# Designing a nanobody against a grass HMA domain

The target is an HMA domain-containing protein from Poaceae, possibly just one domain of it.

Target sequence: MSDKFYRMTVRMSIDCNGCYKRIRRVLLQMQEDLDSHLIDRKQQRVSVCGAFVPQDVAIKLRNKANRRVEILEIKEIDAGDGHRP

Starting nanobody, numbered sequentially rather than by an antibody scheme: QVQLVESGGGSVQAGGSLRLSCAASGTTSSIKTFGWFRQAPGKEREGVAALLREYEITYYADSVKGRFTVSLDNAKNTVYLQMNSLKPEDTALYYCAAARSDDLIGLKPEDFDYWGQGTQVTVSA

Here is the predicted structure of the unmutated complex.
Amino acid sequence: MSDKFYRMTVRMSIDCNGCYKRIRRVLLQMQEDLDSHLIDRKQQRVSVCGAFVPQDVAIKLRNKANRRVEILEIKEIDAGDGHRP
Amino acid sequence: QVQLVESGGGSVQAGGSLRLSCAASGTTSSIKTFGWFRQAPGKEREGVAALLREYEITYYADSVKGRFTVSLDNAKNTVYLQMNSLKPEDTALYYCAAARSDDLIGLKPEDFDYWGQGTQVTVSA
């Protein structure tokens, strides 16, 4: 899908076990798009890494989890990260 | 063919709140993203918030997270910016913007097709 590797963090309401399980199930269904995910229930955040188009993943999360999504950070990850010319 | 009209600007003391409105008219069915931008004197225009219309996915600049909220009233074709805990650094001319695309990464002015005239927000210490 994308030639670029990203880490994206979103805020989503994760205030119950059912909510957590639903979000986890949705993320697992996106395994072809995501290399990894992290669900931070205390901070109500989801982080995903992979070669994806960030807005496409955010839209899939919103639709499949049926929850509001706020994009907190999108960071391109490559060999140049942290280097300066 | 899309017109955006902002309102709700004004003067407020630090710590106060303001609510900006942006009414959209014309061929509004083409709009997929609403955005708020601001420009302080001597600075570049910067993105404040965006909302993907169909999904109500939101994105905020780091400087306003937790203080500003963007929302949409689809029936009125009106987007709002609720600004709480205002600081003198928030003083700027605020613009409503709209885009026919929802492929936003960051709040870049060049990604937006339509712009309002701006409404002034002044926050005194």

Every structure and outcome here is a computed prediction, not a measurement.

## Trial 1: E56W

If E56W is introduced into the binder, binding is predicted to improve. Glu56, in CDR2, forms a salt bridge with Arg68 in a target loop, and tryptophan packs against that arginine instead. An exposed ion pair competes with water, so a broad ring against the guanidinium group may be worth more. This variant becomes the parent sequence.

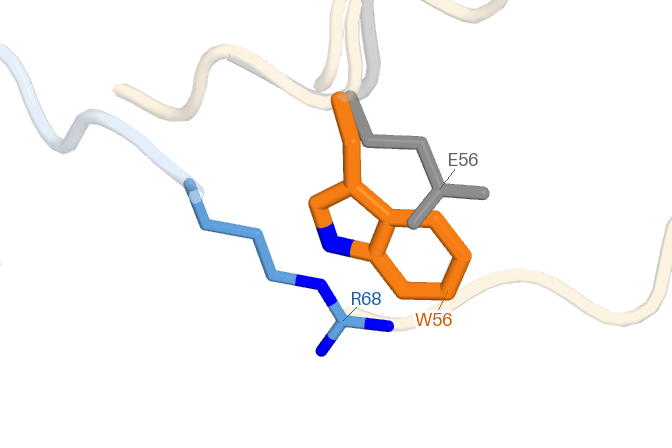
E56W beside target Arg68, with the old side chain in gray, the new one in orange and target residues in blue. These views use one predicted model apiece and draw its polar contacts as dashes; the description keeps to bonds found in a majority of the models.

## Trial 2: T58R

The predicted effect of T58R is much weaker binding. Binder Thr58 makes main-chain hydrogen bonds with target Val69 and Ile71, pairing CDR2 with the edge of a target strand. The variant cannot be placed reliably. Arginine has the same backbone groups, so I suspect its bulk or charge disturbs the pairing. Thr58 stays.

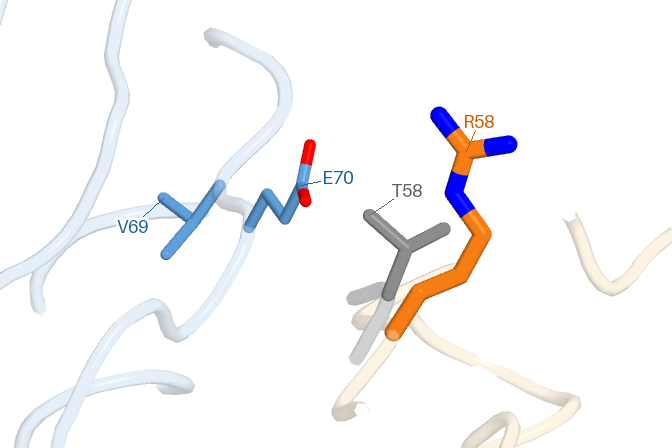
T58R near target Val69 and Glu70.

## Trial 3: Y59V

The Y59V change is predicted to be roughly neutral for binding. Binder Tyr59 rests on target Ile71, which the shorter valine only grazes, and binder Ile105 loses its contact with target Pro54. The aromatic ring seems dispensable, but with nothing gained, the parent sequence is unchanged.

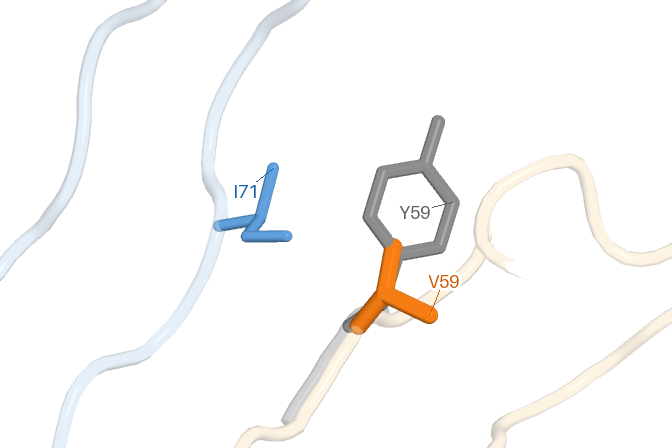
Y59V beside target Ile71.

## Trial 4: I57F/D102L

Grafting I57F/D102L onto the parent sequence sharply loosens its predicted grip. Binder Ile57 sits between the target's helix and strand, touching Ala58, Ile59, Arg62, Val69 and Ile71, while Asp102 in CDR3 has a backbone hydrogen bond with target Gln55. No dependable complex emerges. Phenylalanine may be too big for that site, though the two replacements cannot be separated. Neither is kept.

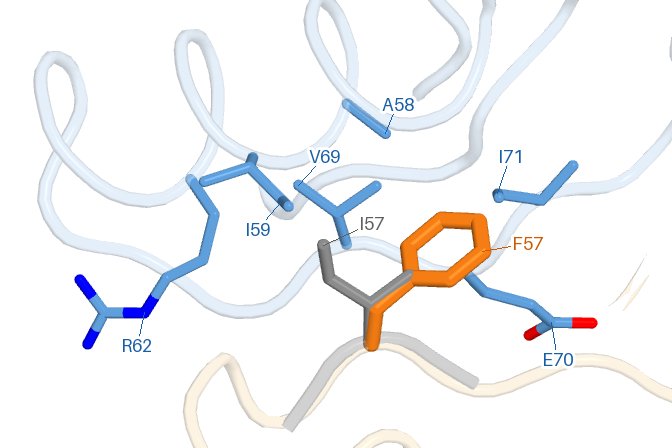
I57F laid onto the parent sequence's pose, among target Ala58, Ile59, Arg62, Val69, Glu70 and Ile71.

## Trial 5: I57M/D102N

If I57M/D102N is made, binding is expected to be far poorer. These are milder replacements at the same positions, yet the binding mode is again uncertain. Methionine may fit less snugly than branched isoleucine, or the charge of binder Asp102 may matter. The pair is dropped.

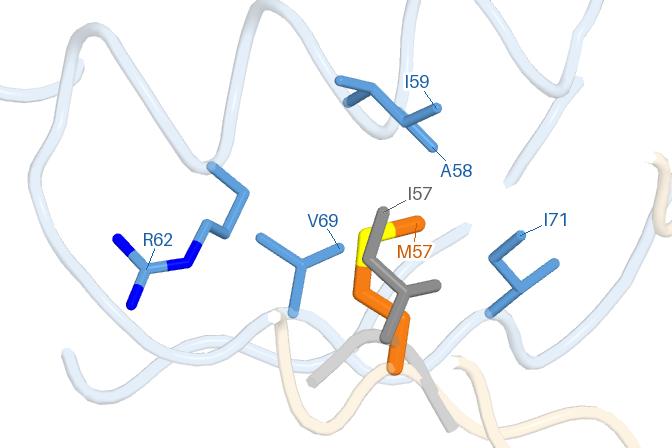
I57M among target Ala58, Ile59, Arg62, Val69 and Ile71.

## Trial 6: Y59M/D103G

The short version for Y59M/D103G: better predicted binding. Binder Met59 packs on target Ile71 as tyrosine does, and position 103 in CDR3 only brushes target Gln55 with either residue. The contacts therefore don't explain the gain. Methionine may mould better to Ile71, or glycine may relax the loop. Both enter the parent sequence.

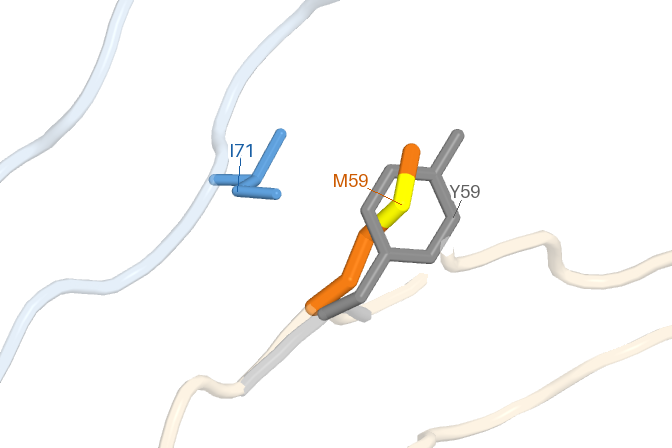
Y59M against target Ile71.

## Trial 7: L52S/T58F

With L52S/T58F in the binder, binding is expected to weaken greatly. Leu52 in CDR2 lies against Gln55 and Ile59 of the target helix, and Thr58 makes the strand pairing. The variant has no trustworthy pose. Serine removes hydrophobic surface and phenylalanine adds bulk beside the paired backbones, so either could be responsible. Both are discarded.

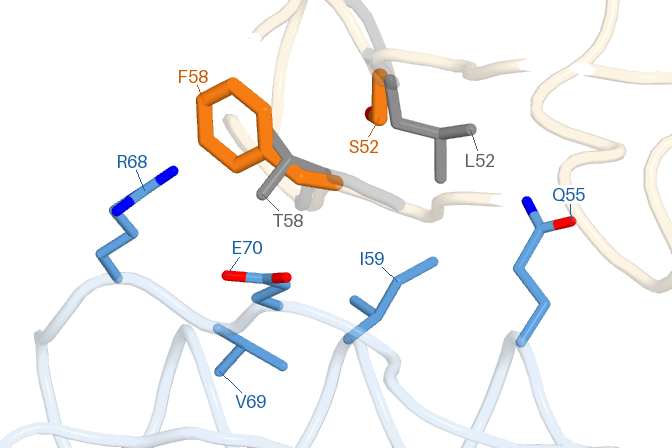
L52S/T58F with target Gln55, Ile59, Arg68, Val69 and Glu70.

## Trial 8: I57M/D102N

On the parent sequence that now carries Met59 and Gly103, the predicted effect of I57M/D102N is again much weaker binding. No reliable pose is found, so the new background does not compensate for altering binder Ile57 in its hydrophobic site and Asp102 beside target Gln55. The original residues stay.

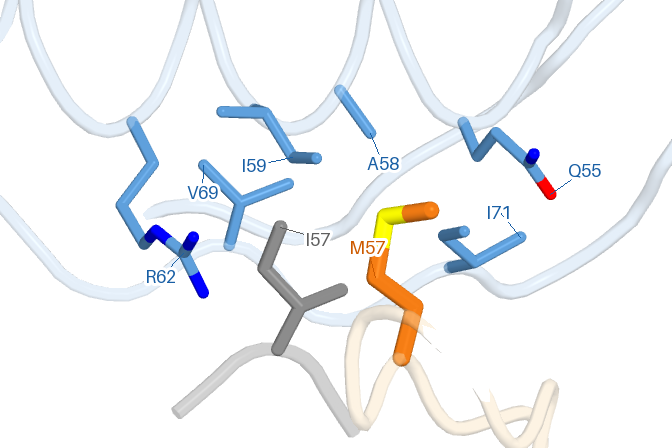
I57M surrounded by target Gln55, Ala58, Ile59, Arg62, Val69 and Ile71.

## Trial 9: L52S

The L52S change alone hurts predicted binding. Small, polar serine makes no lasting contact where binder Leu52 covers target Gln55 and Ile59. The loss is smaller than in trial 7, which suggests that T58F adds damage of its own there. Leu52 is retained.

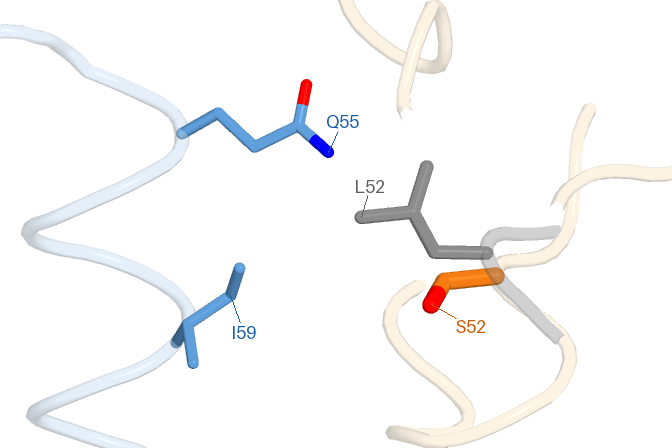
L52S facing target Gln55 and Ile59.

## Trial 10: W56Y

Grafting W56Y onto the parent sequence loosens its modelled grip. Tyrosine still packs on target Arg68, so the contact partner is unchanged. Presumably the larger indole covers more of the arginine and offers a stronger cation–π interaction. Trp56 stays.

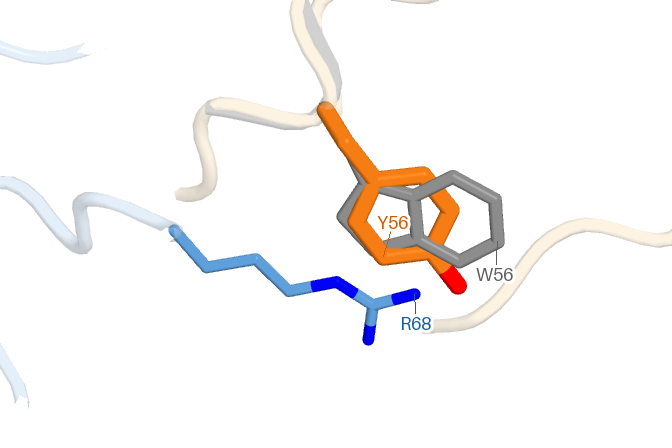
W56Y against target Arg68.

## Trial 11: Y55M/G103S

If Y55M/G103S is made, binding is predicted to be much poorer. Binder Tyr55, in CDR2, packs on Ile59, Arg62 and Asn63 of the target helix and has a backbone hydrogen bond with Arg62. Methionine keeps all of these, and Ser103 skims target Gln55 as glycine does. Binder Asp102 loses its hydrogen bond with Gln55, but that alone hardly explains so large a drop. Neither replacement is adopted.

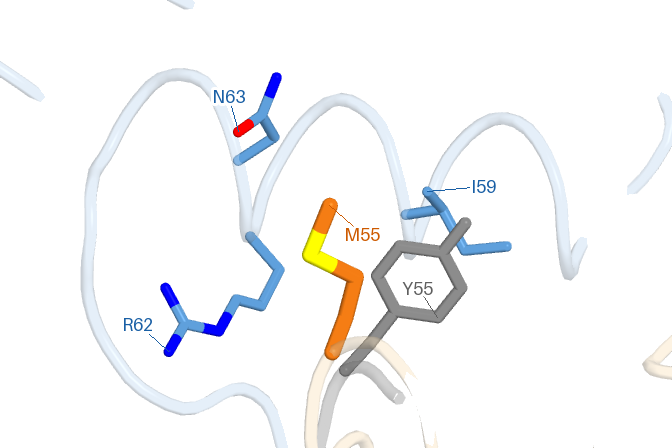
Y55M along target Ile59, Arg62 and Asn63.

## Trial 12: L52I/L104I

The short version for L52I/L104I: worse predicted binding. Binder Ile52 no longer settles on target Gln55 and Ile59, and in CDR3 both position 104 and Asp102 lose their backbone hydrogen bonds with Gln55. Isoleucine branches closer to the backbone than leucine, so shape seems to matter beyond hydrophobicity, although the blame cannot be divided. Both leucines remain.

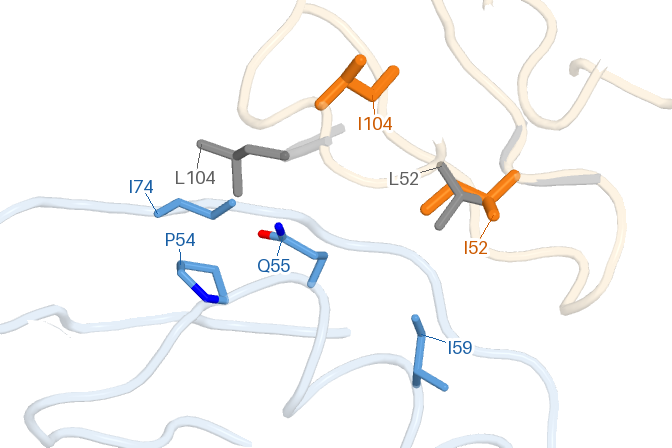
L52I/L104I near target Pro54, Gln55, Ile59 and Ile74.

## Trial 13: L52I/Y55H

If L52I/Y55H is introduced, binding is predicted to weaken greatly. Binder Ile52 again has no stable contact. His55 keeps target Ile59 and the backbone bond with Arg62, and gains a hydrogen bond to Asn63, but stops packing on Arg62 and Asn63. Binder Asp102 also loses its bond with target Gln55. One new polar contact apparently cannot repay the lost packing, and the pair is set aside.

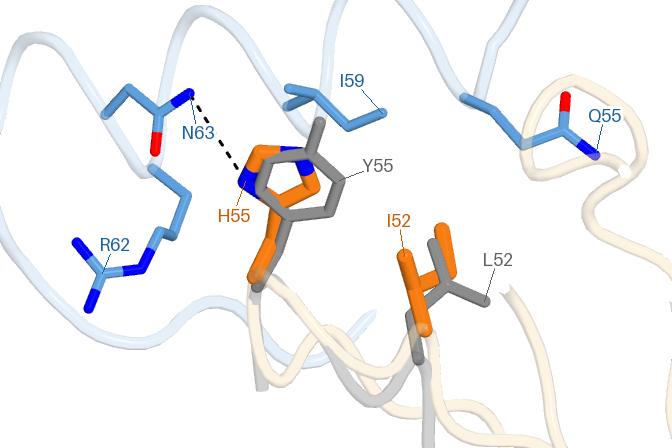
L52I/Y55H with target Gln55, Ile59, Arg62 and Asn63.

## Trial 14: Y55F/M59S

The computed effect of Y55F/M59S is far weaker binding. Binder Phe55 preserves tyrosine's contacts with the helix, whereas Ser59 scarcely reaches target Ile71. It is tempting to blame serine, but valine also makes little contact there at no real cost. Serine's polarity or the missing tyrosine hydroxyl could each contribute. The parent sequence stands.

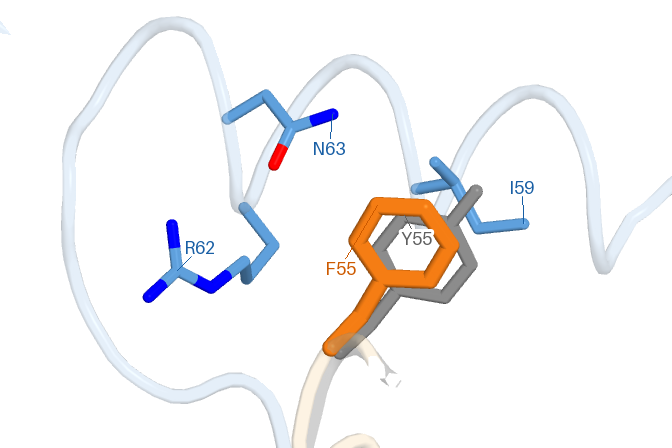
Y55F along target Ile59, Arg62 and Asn63.

## Trial 15: Y55H

The Y55H change alone is predicted to hurt binding. Histidine holds target Ile59 and the backbone bond with Arg62 but gives up packing on Arg62 and Asn63, probably because its smaller, more polar ring covers less of the helix. The drop is milder than in trial 13, implying that L52I carries its own cost. Tyr55 stays.

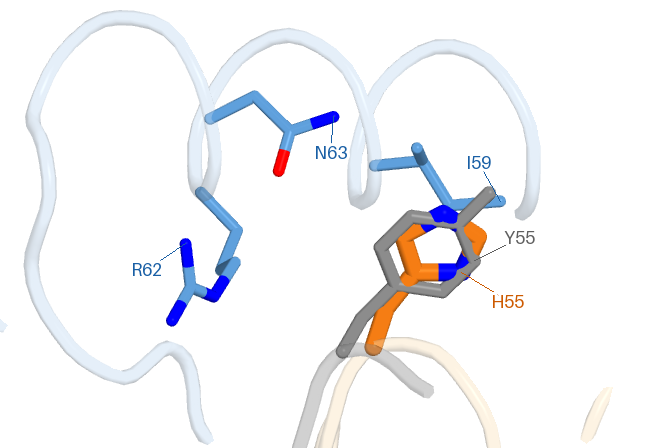
Y55H beside target Ile59, Arg62 and Asn63.

## Trial 16: Y55P/G103E

Grafting Y55P/G103E onto the parent sequence greatly loosens its computed grip. The variant has no well-defined position on the target. Proline removes the ring that covers the helix and could distort the CDR2 turn, while glutamate returns an acid to CDR3 near target Gln55. Either might contribute, and neither is kept.

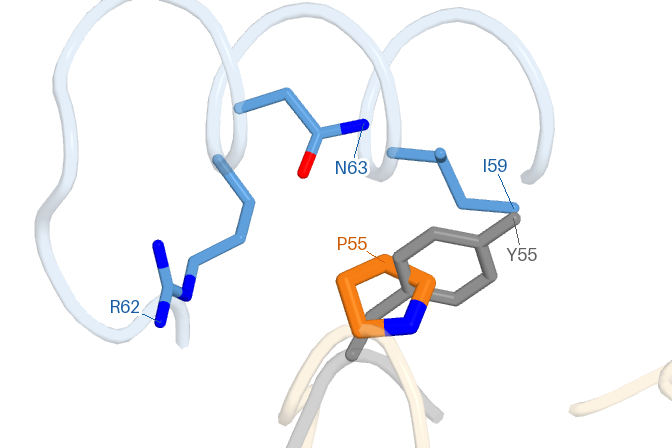
Y55P near target Ile59, Arg62 and Asn63.

## Trial 17: L52M/L104G

If L52M/L104G is made, binding is expected to be much better. Binder Met52 maintains the packing on target Gln55 and Ile59. Gly104 makes no persistent contact, so the backbone bond from that position to Gln55 disappears. Binder Asp102 loses its own bond with Gln55 but now packs on Ile59.

Those hydrogen bonds are apparently expendable. Flexible methionine may fit the helix better, or a second added glycine may let CDR3 settle differently, but no variant isolates either. Both join the parent sequence.

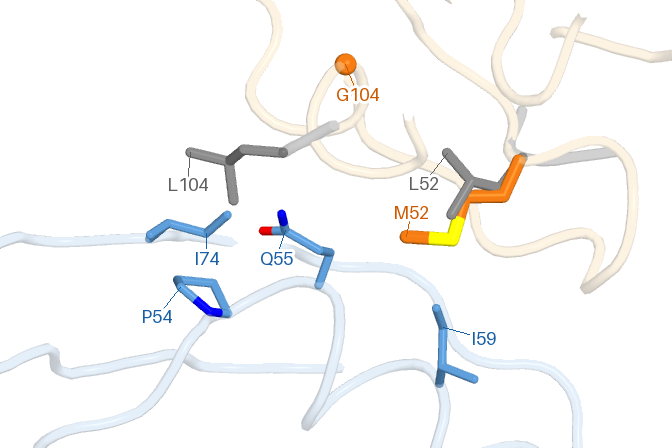
L52M/L104G with target Pro54, Gln55, Ile59 and Ile74.

## Trial 18: I57N/G106S

The short version for I57N/G106S: far worse predicted binding. The complex can no longer be modelled with confidence. Asparagine puts a polar amide into the largely hydrophobic site of binder Ile57, while Gly106 in CDR3 has only a glancing contact with target Ile74. I suspect position 57, though serine could also disturb the loop. Both are dropped.

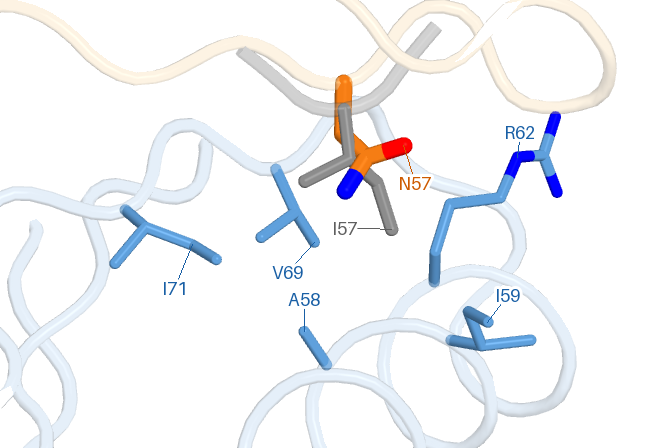
I57N laid onto the parent sequence's pose, among target Ala58, Ile59, Arg62, Val69 and Ile71.

## Trial 19: M52H

If M52H is introduced, binding is expected to weaken. Histidine loses target Gln55 and only grazes Ile59. Binder Ile105 gains packing on Gln55, but Asp102 now lies close to the like charge of target Asp56. A rigid, polar ring seems a poor fit for this patch of helix, and Met52 stays.

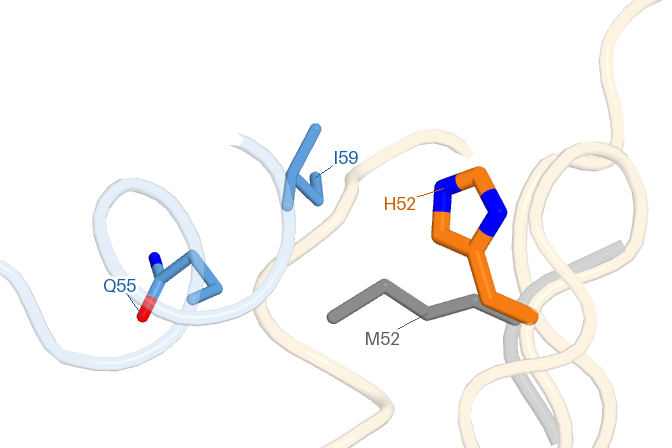
M52H facing target Gln55 and Ile59.

## The final design: L52M/E56W/Y59M/D103G/L104G

The best design comes from trial 17 and carries the replacements from trials 1 and 6. It has a confidently modelled interface and is predicted to bind far better than the starting nanobody.

Final sequence: QVQLVESGGGSVQAGGSLRLSCAASGTTSSIKTFGWFRQAPGKEREGVAALMREYWITMYADSVKGRFTVSLDNAKNTVYLQMNSLKPEDTALYYCAAARSDGGIGLKPEDFDYWGQGTQVTVSA

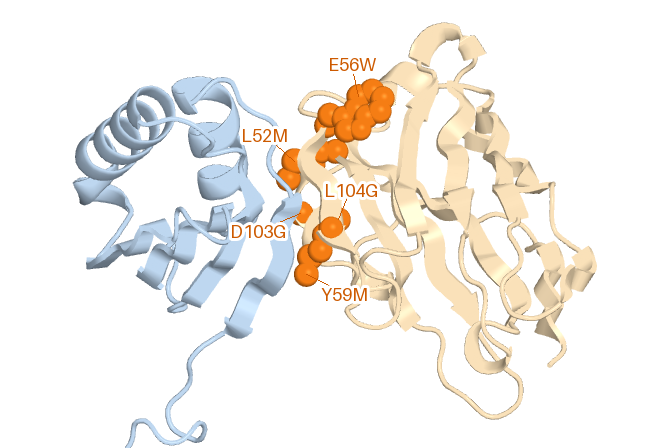
The whole final complex, with the target in pale blue, the binder in pale orange and the side chains that differ from the start as orange spheres.

## What this target wants from a binder

The predictions favor an interface carried mainly by CDR2. Binder Ile57 fills the site between helix and strand, and Thr58 pairs with the backbone of target Val69 and Ile71. Every variant touching either loses a reliable pose, though position 57 is never changed alone.

Around that core, the models prefer methionine or leucine at binder position 52 against target Gln55 and Ile59, tyrosine at 55 along the helix, and tryptophan at 56 on Arg68. Position 59 accepts several largely hydrophobic side chains beside Ile71, with methionine in the best design.

Framework Tyr60 packs on target Glu70, and Lys65 packs on Leu72 and hydrogen-bonds to its backbone, though neither is varied. In the final CDR3, Asp102 packs on target Gln55 and Ile59, and Ile105 on Ile71. Glycines at 103 and 104 accompany predicted gains, each alongside a methionine replacement.

The predictions argue against bulky residues at binder position 58, serine, histidine or isoleucine at 52, and giving up Ile57, Tyr55 or Trp56. Overall, they favor close packing around an intact strand pairing over preserving every salt bridge or peripheral hydrogen bond.